Scientist: A tyrosine flanked by charged side chains marks a helical site on tubulin-specific chaperone A from Eurotiomycetidae.

The target sequence is: MAPRSQLEIATSAVQRLVKEEASYRREAEQQKERIKKLEAQDASTDENRDYMLKQERLALEETERIFPSLKQKIEESIAKLNGLLVEEGKKGAESNVEHINAAKEAIANARVAEREIA

The starting nanobody, numbered sequentially along its chain, is: DVQLVESGGGLVQAGGSLRLSCAASGFTVSDRWMYWGRQAPGKGREWVSGITPSFGITYYASSVKGRFTISRDNAKNTLYLQMNNLKPEDTALYYCATLASEDGPGFHRAKYWGQGTQVTVSS

The two are predicted to dock like this:
């Protein structure tokens, strides 16, 4: 199998970054659901409930701290991939259409992920 | 088997600096979410900083942002925490932590912890 091109490598990097973003978003939603469940419990019946609620809120704050840095990394990765797309396009008939299409799809998915970061 | 060993703690005056190390074995530090946490006497565990797997994106608790820097050396399989402008409230047992290889992110999901290294900041 031939070595992967820089275009393929950058496409894969963007795809992995989108997957990581989705994982953080899913974790934040799960944390919010656990917080809602704890908030619905009667605080007078379980002193441990207040401790757990504090810990879950801290965990959510931790999870949400990644998003500004993640958004910046997504923007940088899109810019790098766009640059490689331009260079691939300069090859004319020598360009690889399958790699170009994969890169464009990866960029589209990454822009969706970026917009979902508040 | 996963092991994490912290070192580099000590006694330092307020305003000083320390660099903590976390030697990892049984896994590659760039393959997992890695965290620094700390525990002060009489308090629960507190998240300090994290670094993501592939891209090494770093993030910090508000109490340490701008003063602490998490990093890793993949060749040495070691995680670091550079602590600058230390304050008495940074006094704690510091430990590194990680998840099982396929777990999602989150300090609260950590399954492996080191024994920790003590940092004491005098006023």
């Amino acid at each position: 199998m031939a070595p992967r091109s820089q275009l393929e490598i950058a496409t894969s990097a963007v795809q992995r970054l989108v997957k990581e973003e989705a994982s953080y978003r899913r974790e934040a939603e799960q944390q919010k659901e656990r917080i809602k469940k704890l908030e619905a419990q009667d605080a007078s019946t379980d002193e441990n409930r207040d401790y757990m609620l504090k810990q879950e809120r801290l965990a959510l704050e931790e999870t949400e701290r990644i998003f500004p840095s993640l958004k910046q990394k997504i923007e940088e990765s899109i810019a790098k991939l766009n640059g490689l797309l331009v260079e691939e396009g300069k090859k004319g008939a020598e360009s690889n259409v399958e790699h170009i299409n994969a890169a464009k799809e990866a960029i589209a998915n990454a822009r969706v992920a970026e917009r979902e970061i508040a | 088997d996963v092991q994490l060993v912290e070192s580099g703690g000590g006694l330092v005056q307020a305003g000083g600096s320390l660099r903590l190390s976390c030697a990892a074995s049984g896994f590659t530090v760039s393959d997992r979410w890695m965290y620094w946490g700390r525990q002060a006497p009489g308090k629960g565990r507190e998240w300090v900083s994290g670094i993501t797997p592939s891209f090494g994106i770093t993030y910090y608790a508000s109490s340490v942002k701008g003063r602490f820097t998490i990093s890793r050396d993949n060749a040495k399989n070691t995680l670091y925490l550079q602590m600058n402008n230390l304050k008495p409230e940074d006094t704690a047992l510091y430990y590194c932590a990680t998840l099982a290889s396929e777990d999602g992110p989150g300090f609260h999901r950590a399954k492996y912890w080191g024994q920790g290294t003590q940092v004491t900041v005098s006023s």

How do they meet?

Colleague: All the structures and outcomes here are computed predictions, and none is a measurement. That tyrosine, the target's Tyr24, touches the binder's Trp33, Thr52 and Pro105. In CDR2, Phe55 and Ile57 cover a patch around target Leu17 and Leu70, while CDR3 reaches target Glu27 and Glu62.

Scientist: With that as the parent sequence, what about tyrosine 59 to tryptophan plus proline 105 to leucine?

Colleague: The pair is expected to hurt badly. Binder Tyr59 hydrogen-bonds to target Glu62 and lies against Arg65 and Ile66, while Pro105 rests on target Tyr24 and Glu27. The mutant has no reliable placement, and either enlargement could be responsible.

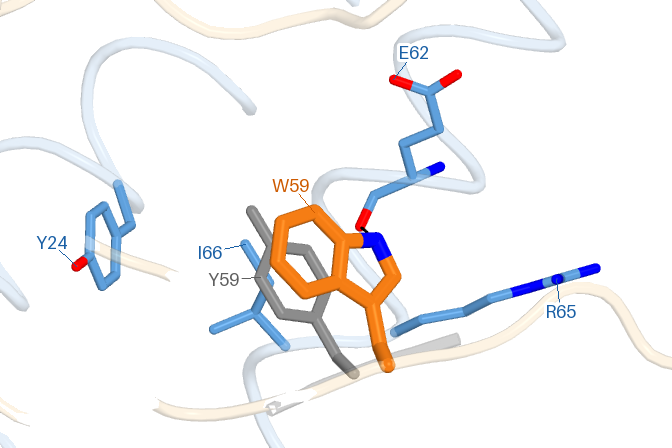
Tyrosine 59 to tryptophan, with the old side chain gray, the new one orange, and target Tyr24, Glu62, Arg65 and Ile66 blue. Dashes in these pictures mark polar contacts in a single prediction; the text counts only contacts that most of the models share.

Scientist: And proline 105 to phenylalanine alone?

Colleague: In this parent sequence, it is expected to hurt greatly. Proline's fit against target Tyr24 and Glu27 gives way to an uncertain arrangement, leaving no new contacts to explain why.

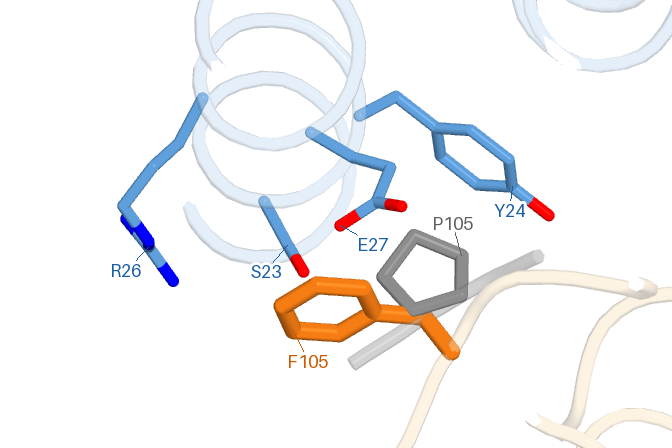
Proline 105 to phenylalanine, overlaid on the earlier pose near target Tyr24 and Glu27.

Scientist: What does arginine 109 to glycine do?

Colleague: It is expected to hurt severely. This CDR3 arginine forms a salt bridge with target Glu27, and without it no convincing complex emerges. Glycine removes the charge and may also loosen the loop.

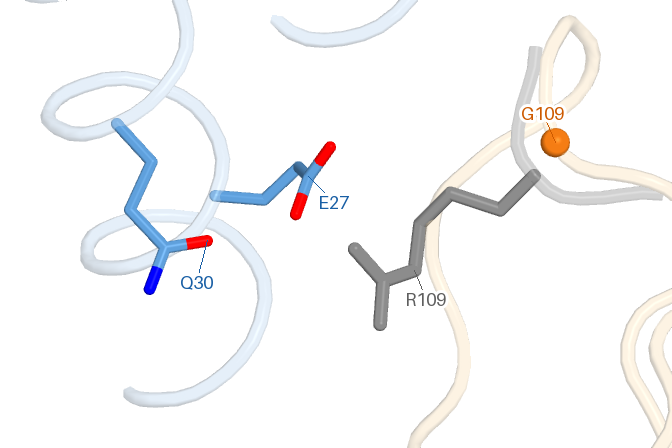
Arginine 109 to glycine, overlaid on the earlier pose near target Glu27 and Gln30.

Scientist: How about tyrosine 59 to glutamate with glycine 106 to asparagine?

Colleague: Together they are expected to hurt a great deal. Binder Tyr59 contacts target Glu62, which Gly106 only grazes, and the mutant's docking is uncertain. A new glutamate might repel Glu62, but the edits' effects cannot be separated.

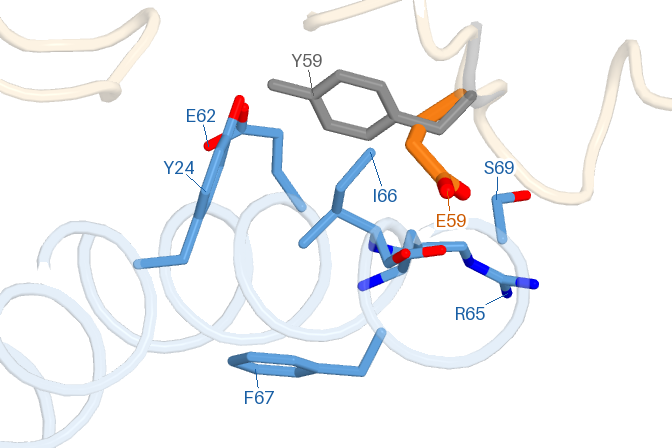
Tyrosine 59 to glutamate, overlaid on the earlier pose near target Glu62, Arg65 and Ile66.

Scientist: And tyrosine 59 to arginine?

Colleague: That is also expected to hurt badly, leaving no dependable pose. Arginine could complement target Glu62, but it probably replaces the ring poorly against Ile66 and the positively charged Arg65.

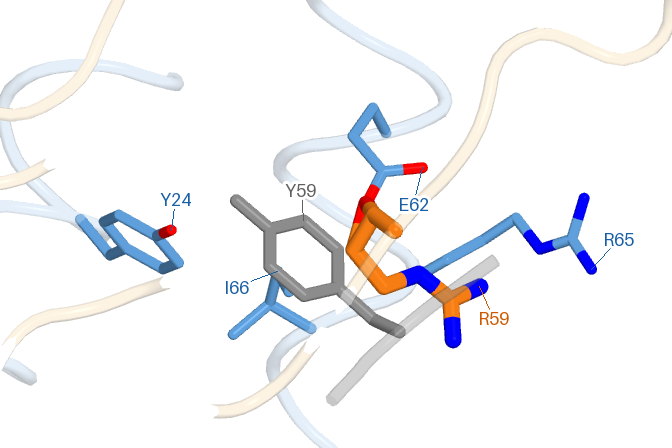
Tyrosine 59 to arginine beside target Glu62, Arg65 and Ile66.

Scientist: What about isoleucine 57 to leucine with histidine 108 to arginine?

Colleague: This combination is expected to help, and the mutant becomes the parent sequence. Leu57 keeps isoleucine's contacts with target Leu70 and Lys73 but drops Ile66 and Ser69. Arg108 touches target Ala59 as histidine does, adding a hydrogen bond to Gln55 and a salt bridge with Glu62. Binder Trp33 gains target Ser23, while binder Tyr59 loses its hydrogen bond. Arginine's reach and charge may suit this acidic stretch, though neither edit can take sole credit.

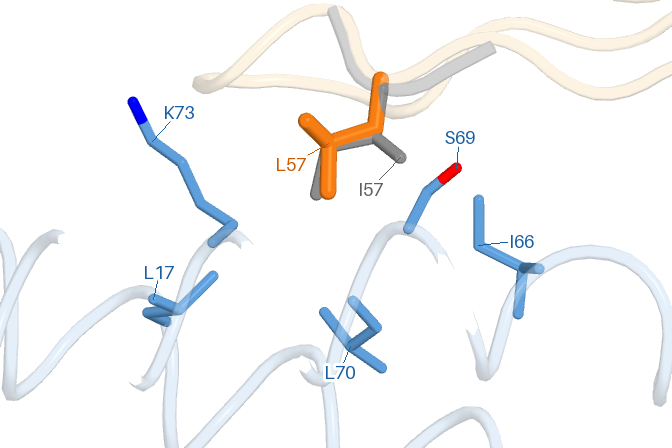
Isoleucine 57 to leucine among target Ile66, Ser69, Leu70 and Lys73.

Scientist: How does proline 105 to phenylalanine fare in this parent sequence?

Colleague: It is expected to hurt greatly. Both residues touch target Ser23, Tyr24 and Glu27, but the binder shifts, perhaps to accommodate the larger ring. Its Asp103 gains a salt bridge with target Lys19, while its Trp33, Trp47 and Thr52 lose packing against target Ser23, Arg65 and Tyr24, respectively.

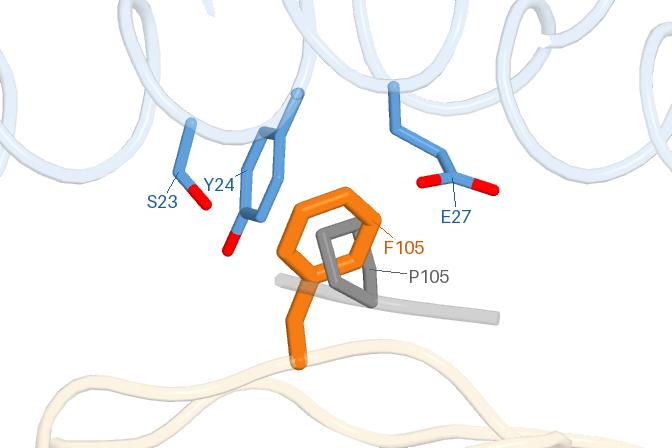
Proline 105 to phenylalanine beside target Ser23, Tyr24 and Glu27.

Scientist: And serine 54 to glutamate?

Colleague: That edit is expected to help, and it joins the parent sequence. Serine's backbone hydrogen-bonds to target Glu20, whereas glutamate lies against target Arg16 and forms a salt bridge, a plausible source of the gain. Binder Leu57 and Thr58 pick up target Ser69, and Arg108 bonds to the backbone of target Gln55, although some packing at Ser23 and Tyr24 disappears.

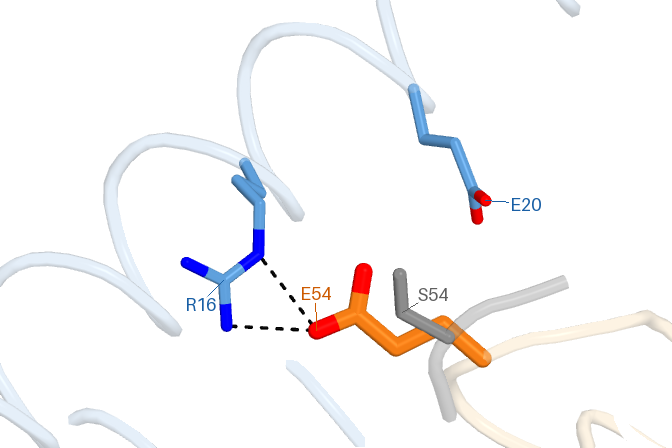
Serine 54 to glutamate beside target Arg16 and Glu20.

Scientist: What comes of arginine 108 to histidine with arginine 109 to tyrosine?

Colleague: They are expected to hurt severely. In the parent sequence, Arg108 hydrogen-bonds to target Gln55 and Arg109 pairs with target Glu27. The mutant cannot be placed with confidence, possibly because CDR3 loses two positive charges facing an acidic surface.

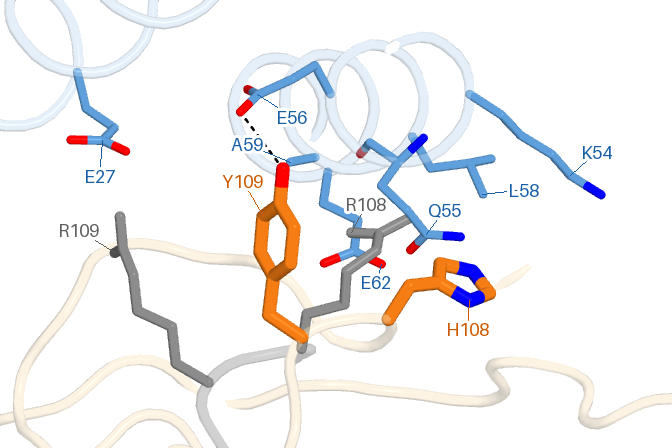
Arginine 108 to histidine and arginine 109 to tyrosine near target Glu27, Gln55 and Ala59.

Scientist: And phenylalanine 55 to glutamine?

Colleague: This is expected to hurt badly. The binder's ring nestles among target Ala13, Arg16, Leu17, Glu20 and Lys73, whereas glutamine yields no trustworthy pose. Even charged side chains have nonpolar stems, so this patch probably suits a hydrophobic ring better than an amide.

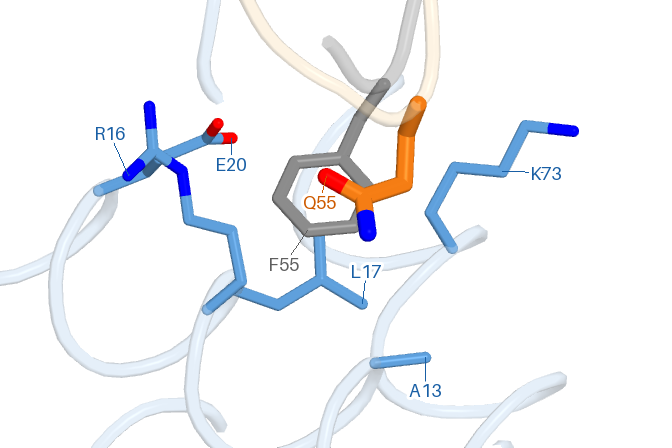
Phenylalanine 55 to glutamine among target Ala13, Arg16, Leu17, Glu20 and Lys73.

Scientist: What about leucine 57 to asparagine with arginine 108 to valine?

Colleague: The two are expected to hurt greatly, and the docking becomes unclear. Asparagine puts a polar group where leucine meets target Leu70, and valine cannot make arginine's side-chain hydrogen bonds to target Gln55. Either could matter.

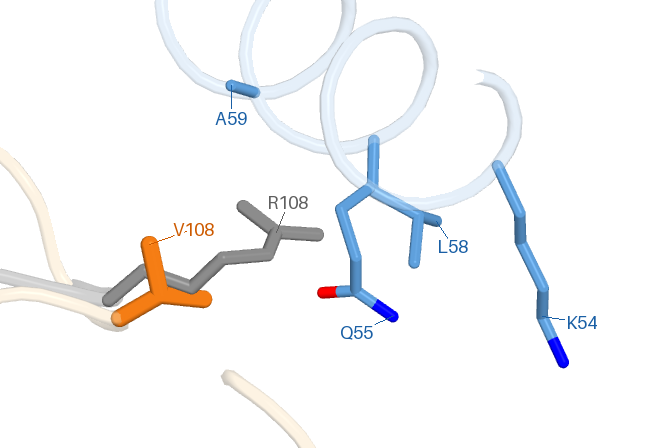
Arginine 108 to valine, overlaid on the earlier pose near target Gln55 and Ala59.

Scientist: And arginine 108 to tryptophan?

Colleague: It is expected to hurt, though less drastically. Tryptophan leans on target Leu58 and Ala59, and binder Tyr59 regains its hydrogen bond to target Glu62. Apparently that does not repay losing the charge and the bonds to target Gln55.

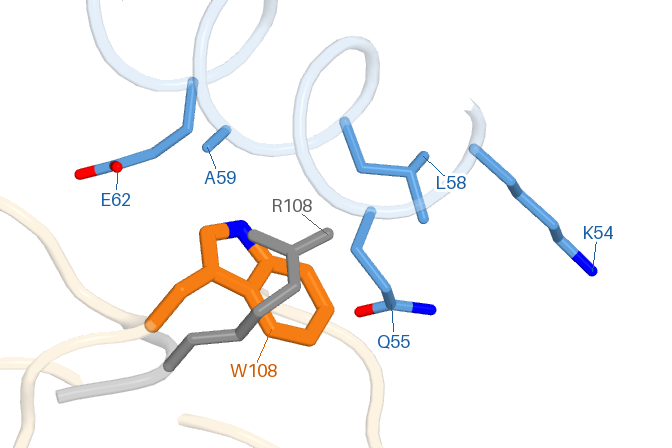
Arginine 108 to tryptophan beside target Gln55, Leu58 and Ala59.

Scientist: How does phenylalanine 55 to leucine do?

Colleague: Leucine is expected to hurt a great deal. It retains target Leu17 and Glu20 but misses Ala13, Arg16 and Lys73, and the binder also loses its contacts with target Ser69. Hydrophobicity alone seems insufficient without the ring's breadth.

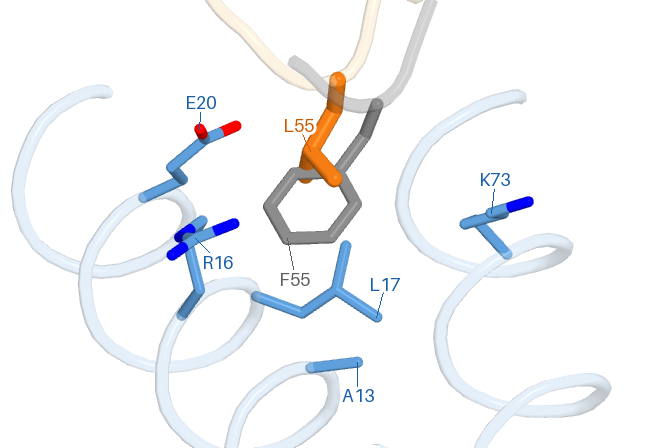
Phenylalanine 55 to leucine among target Ala13, Arg16, Leu17, Glu20 and Lys73.

Scientist: And tyrosine 35 to phenylalanine, in CDR1?

Colleague: Removing that hydroxyl is expected to hurt severely. Tyrosine only brushes target Glu62, and phenylalanine makes no lasting contact. Binder Arg108 also loses some of its hold on target Gln55, but these changes hardly explain so large an effect.

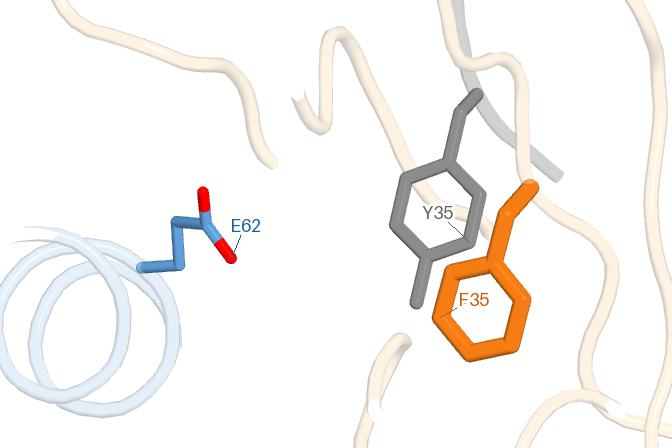
Tyrosine 35 to phenylalanine near target Glu62.

Scientist: What about threonine 52 to tyrosine?

Colleague: It is expected to hurt badly. Threonine just skims target Tyr24, and the mutant finds no credible placement. There may be too little room for a ring.

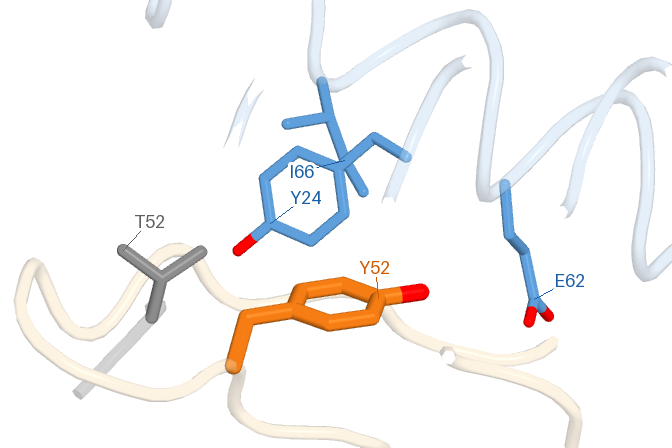
Threonine 52 to tyrosine near target Tyr24, Glu62 and Ile66.

Scientist: And proline 105 to phenylalanine in the current parent sequence?

Colleague: Here it is expected to help, and it is kept. Proline now rests only on target Tyr24, while phenylalanine also reaches Glu27. The binder gives up its hydrogen bonds to target Ser69 and the Gln55 backbone, and its Glu54 and Arg108 approach like charges, target Glu20 and Arg34. The previous parent sequence, where this edit fares far worse, differs only at position 54, so Glu54 may steady a pose that accommodates the ring.

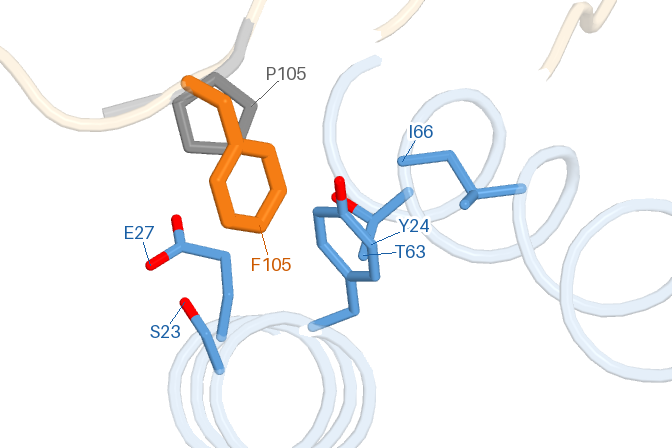
Proline 105 to phenylalanine near target Tyr24, Glu27, Thr63 and Ile66.

Scientist: Which design is best overall?

Colleague: The one combining Glu54, Leu57, Phe105 and Arg108, which is predicted to be far better than the start and has a confidently modelled interface.

Its sequence is: DVQLVESGGGLVQAGGSLRLSCAASGFTVSDRWMYWGRQAPGKGREWVSGITPEFGLTYYASSVKGRFTISRDNAKNTLYLQMNNLKPEDTALYYCATLASEDGFGFRRAKYWGQGTQVTVSS

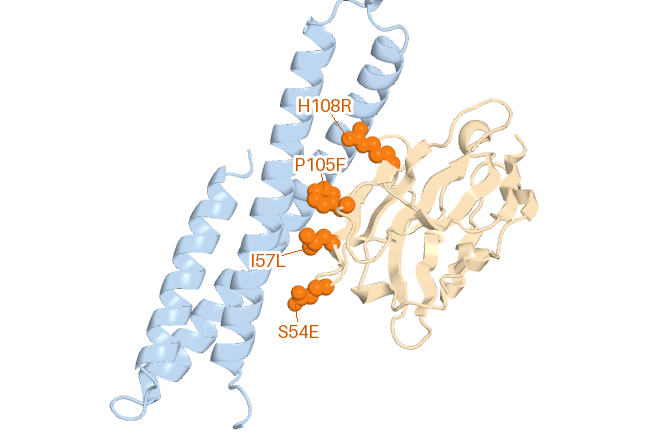
The whole final complex, with the target pale blue, the binder pale orange and side chains that differ from the start as orange spheres.

Scientist: So what does this target want from a binder?

Colleague: The predictions favor hydrophobic packing bordered by complementary charges. In CDR2, that means a broad ring at 55 against target Leu17, a nonpolar residue such as leucine at 57 against target Leu70, tyrosine at 59 over target Arg65 and Ile66, and glutamate at 54 for target Arg16. In CDR3, they favor arginines at 108 and 109, which pair with target Glu56 and Glu27 in the final design. Binder Trp33 and Phe105 cover target Tyr24, but that phenylalanine is favored only with Glu54 present. They argue against shrinking the side chain at 55, putting charge at 59, adding bulk at 52, removing the hydroxyl at 35 or giving up either arginine.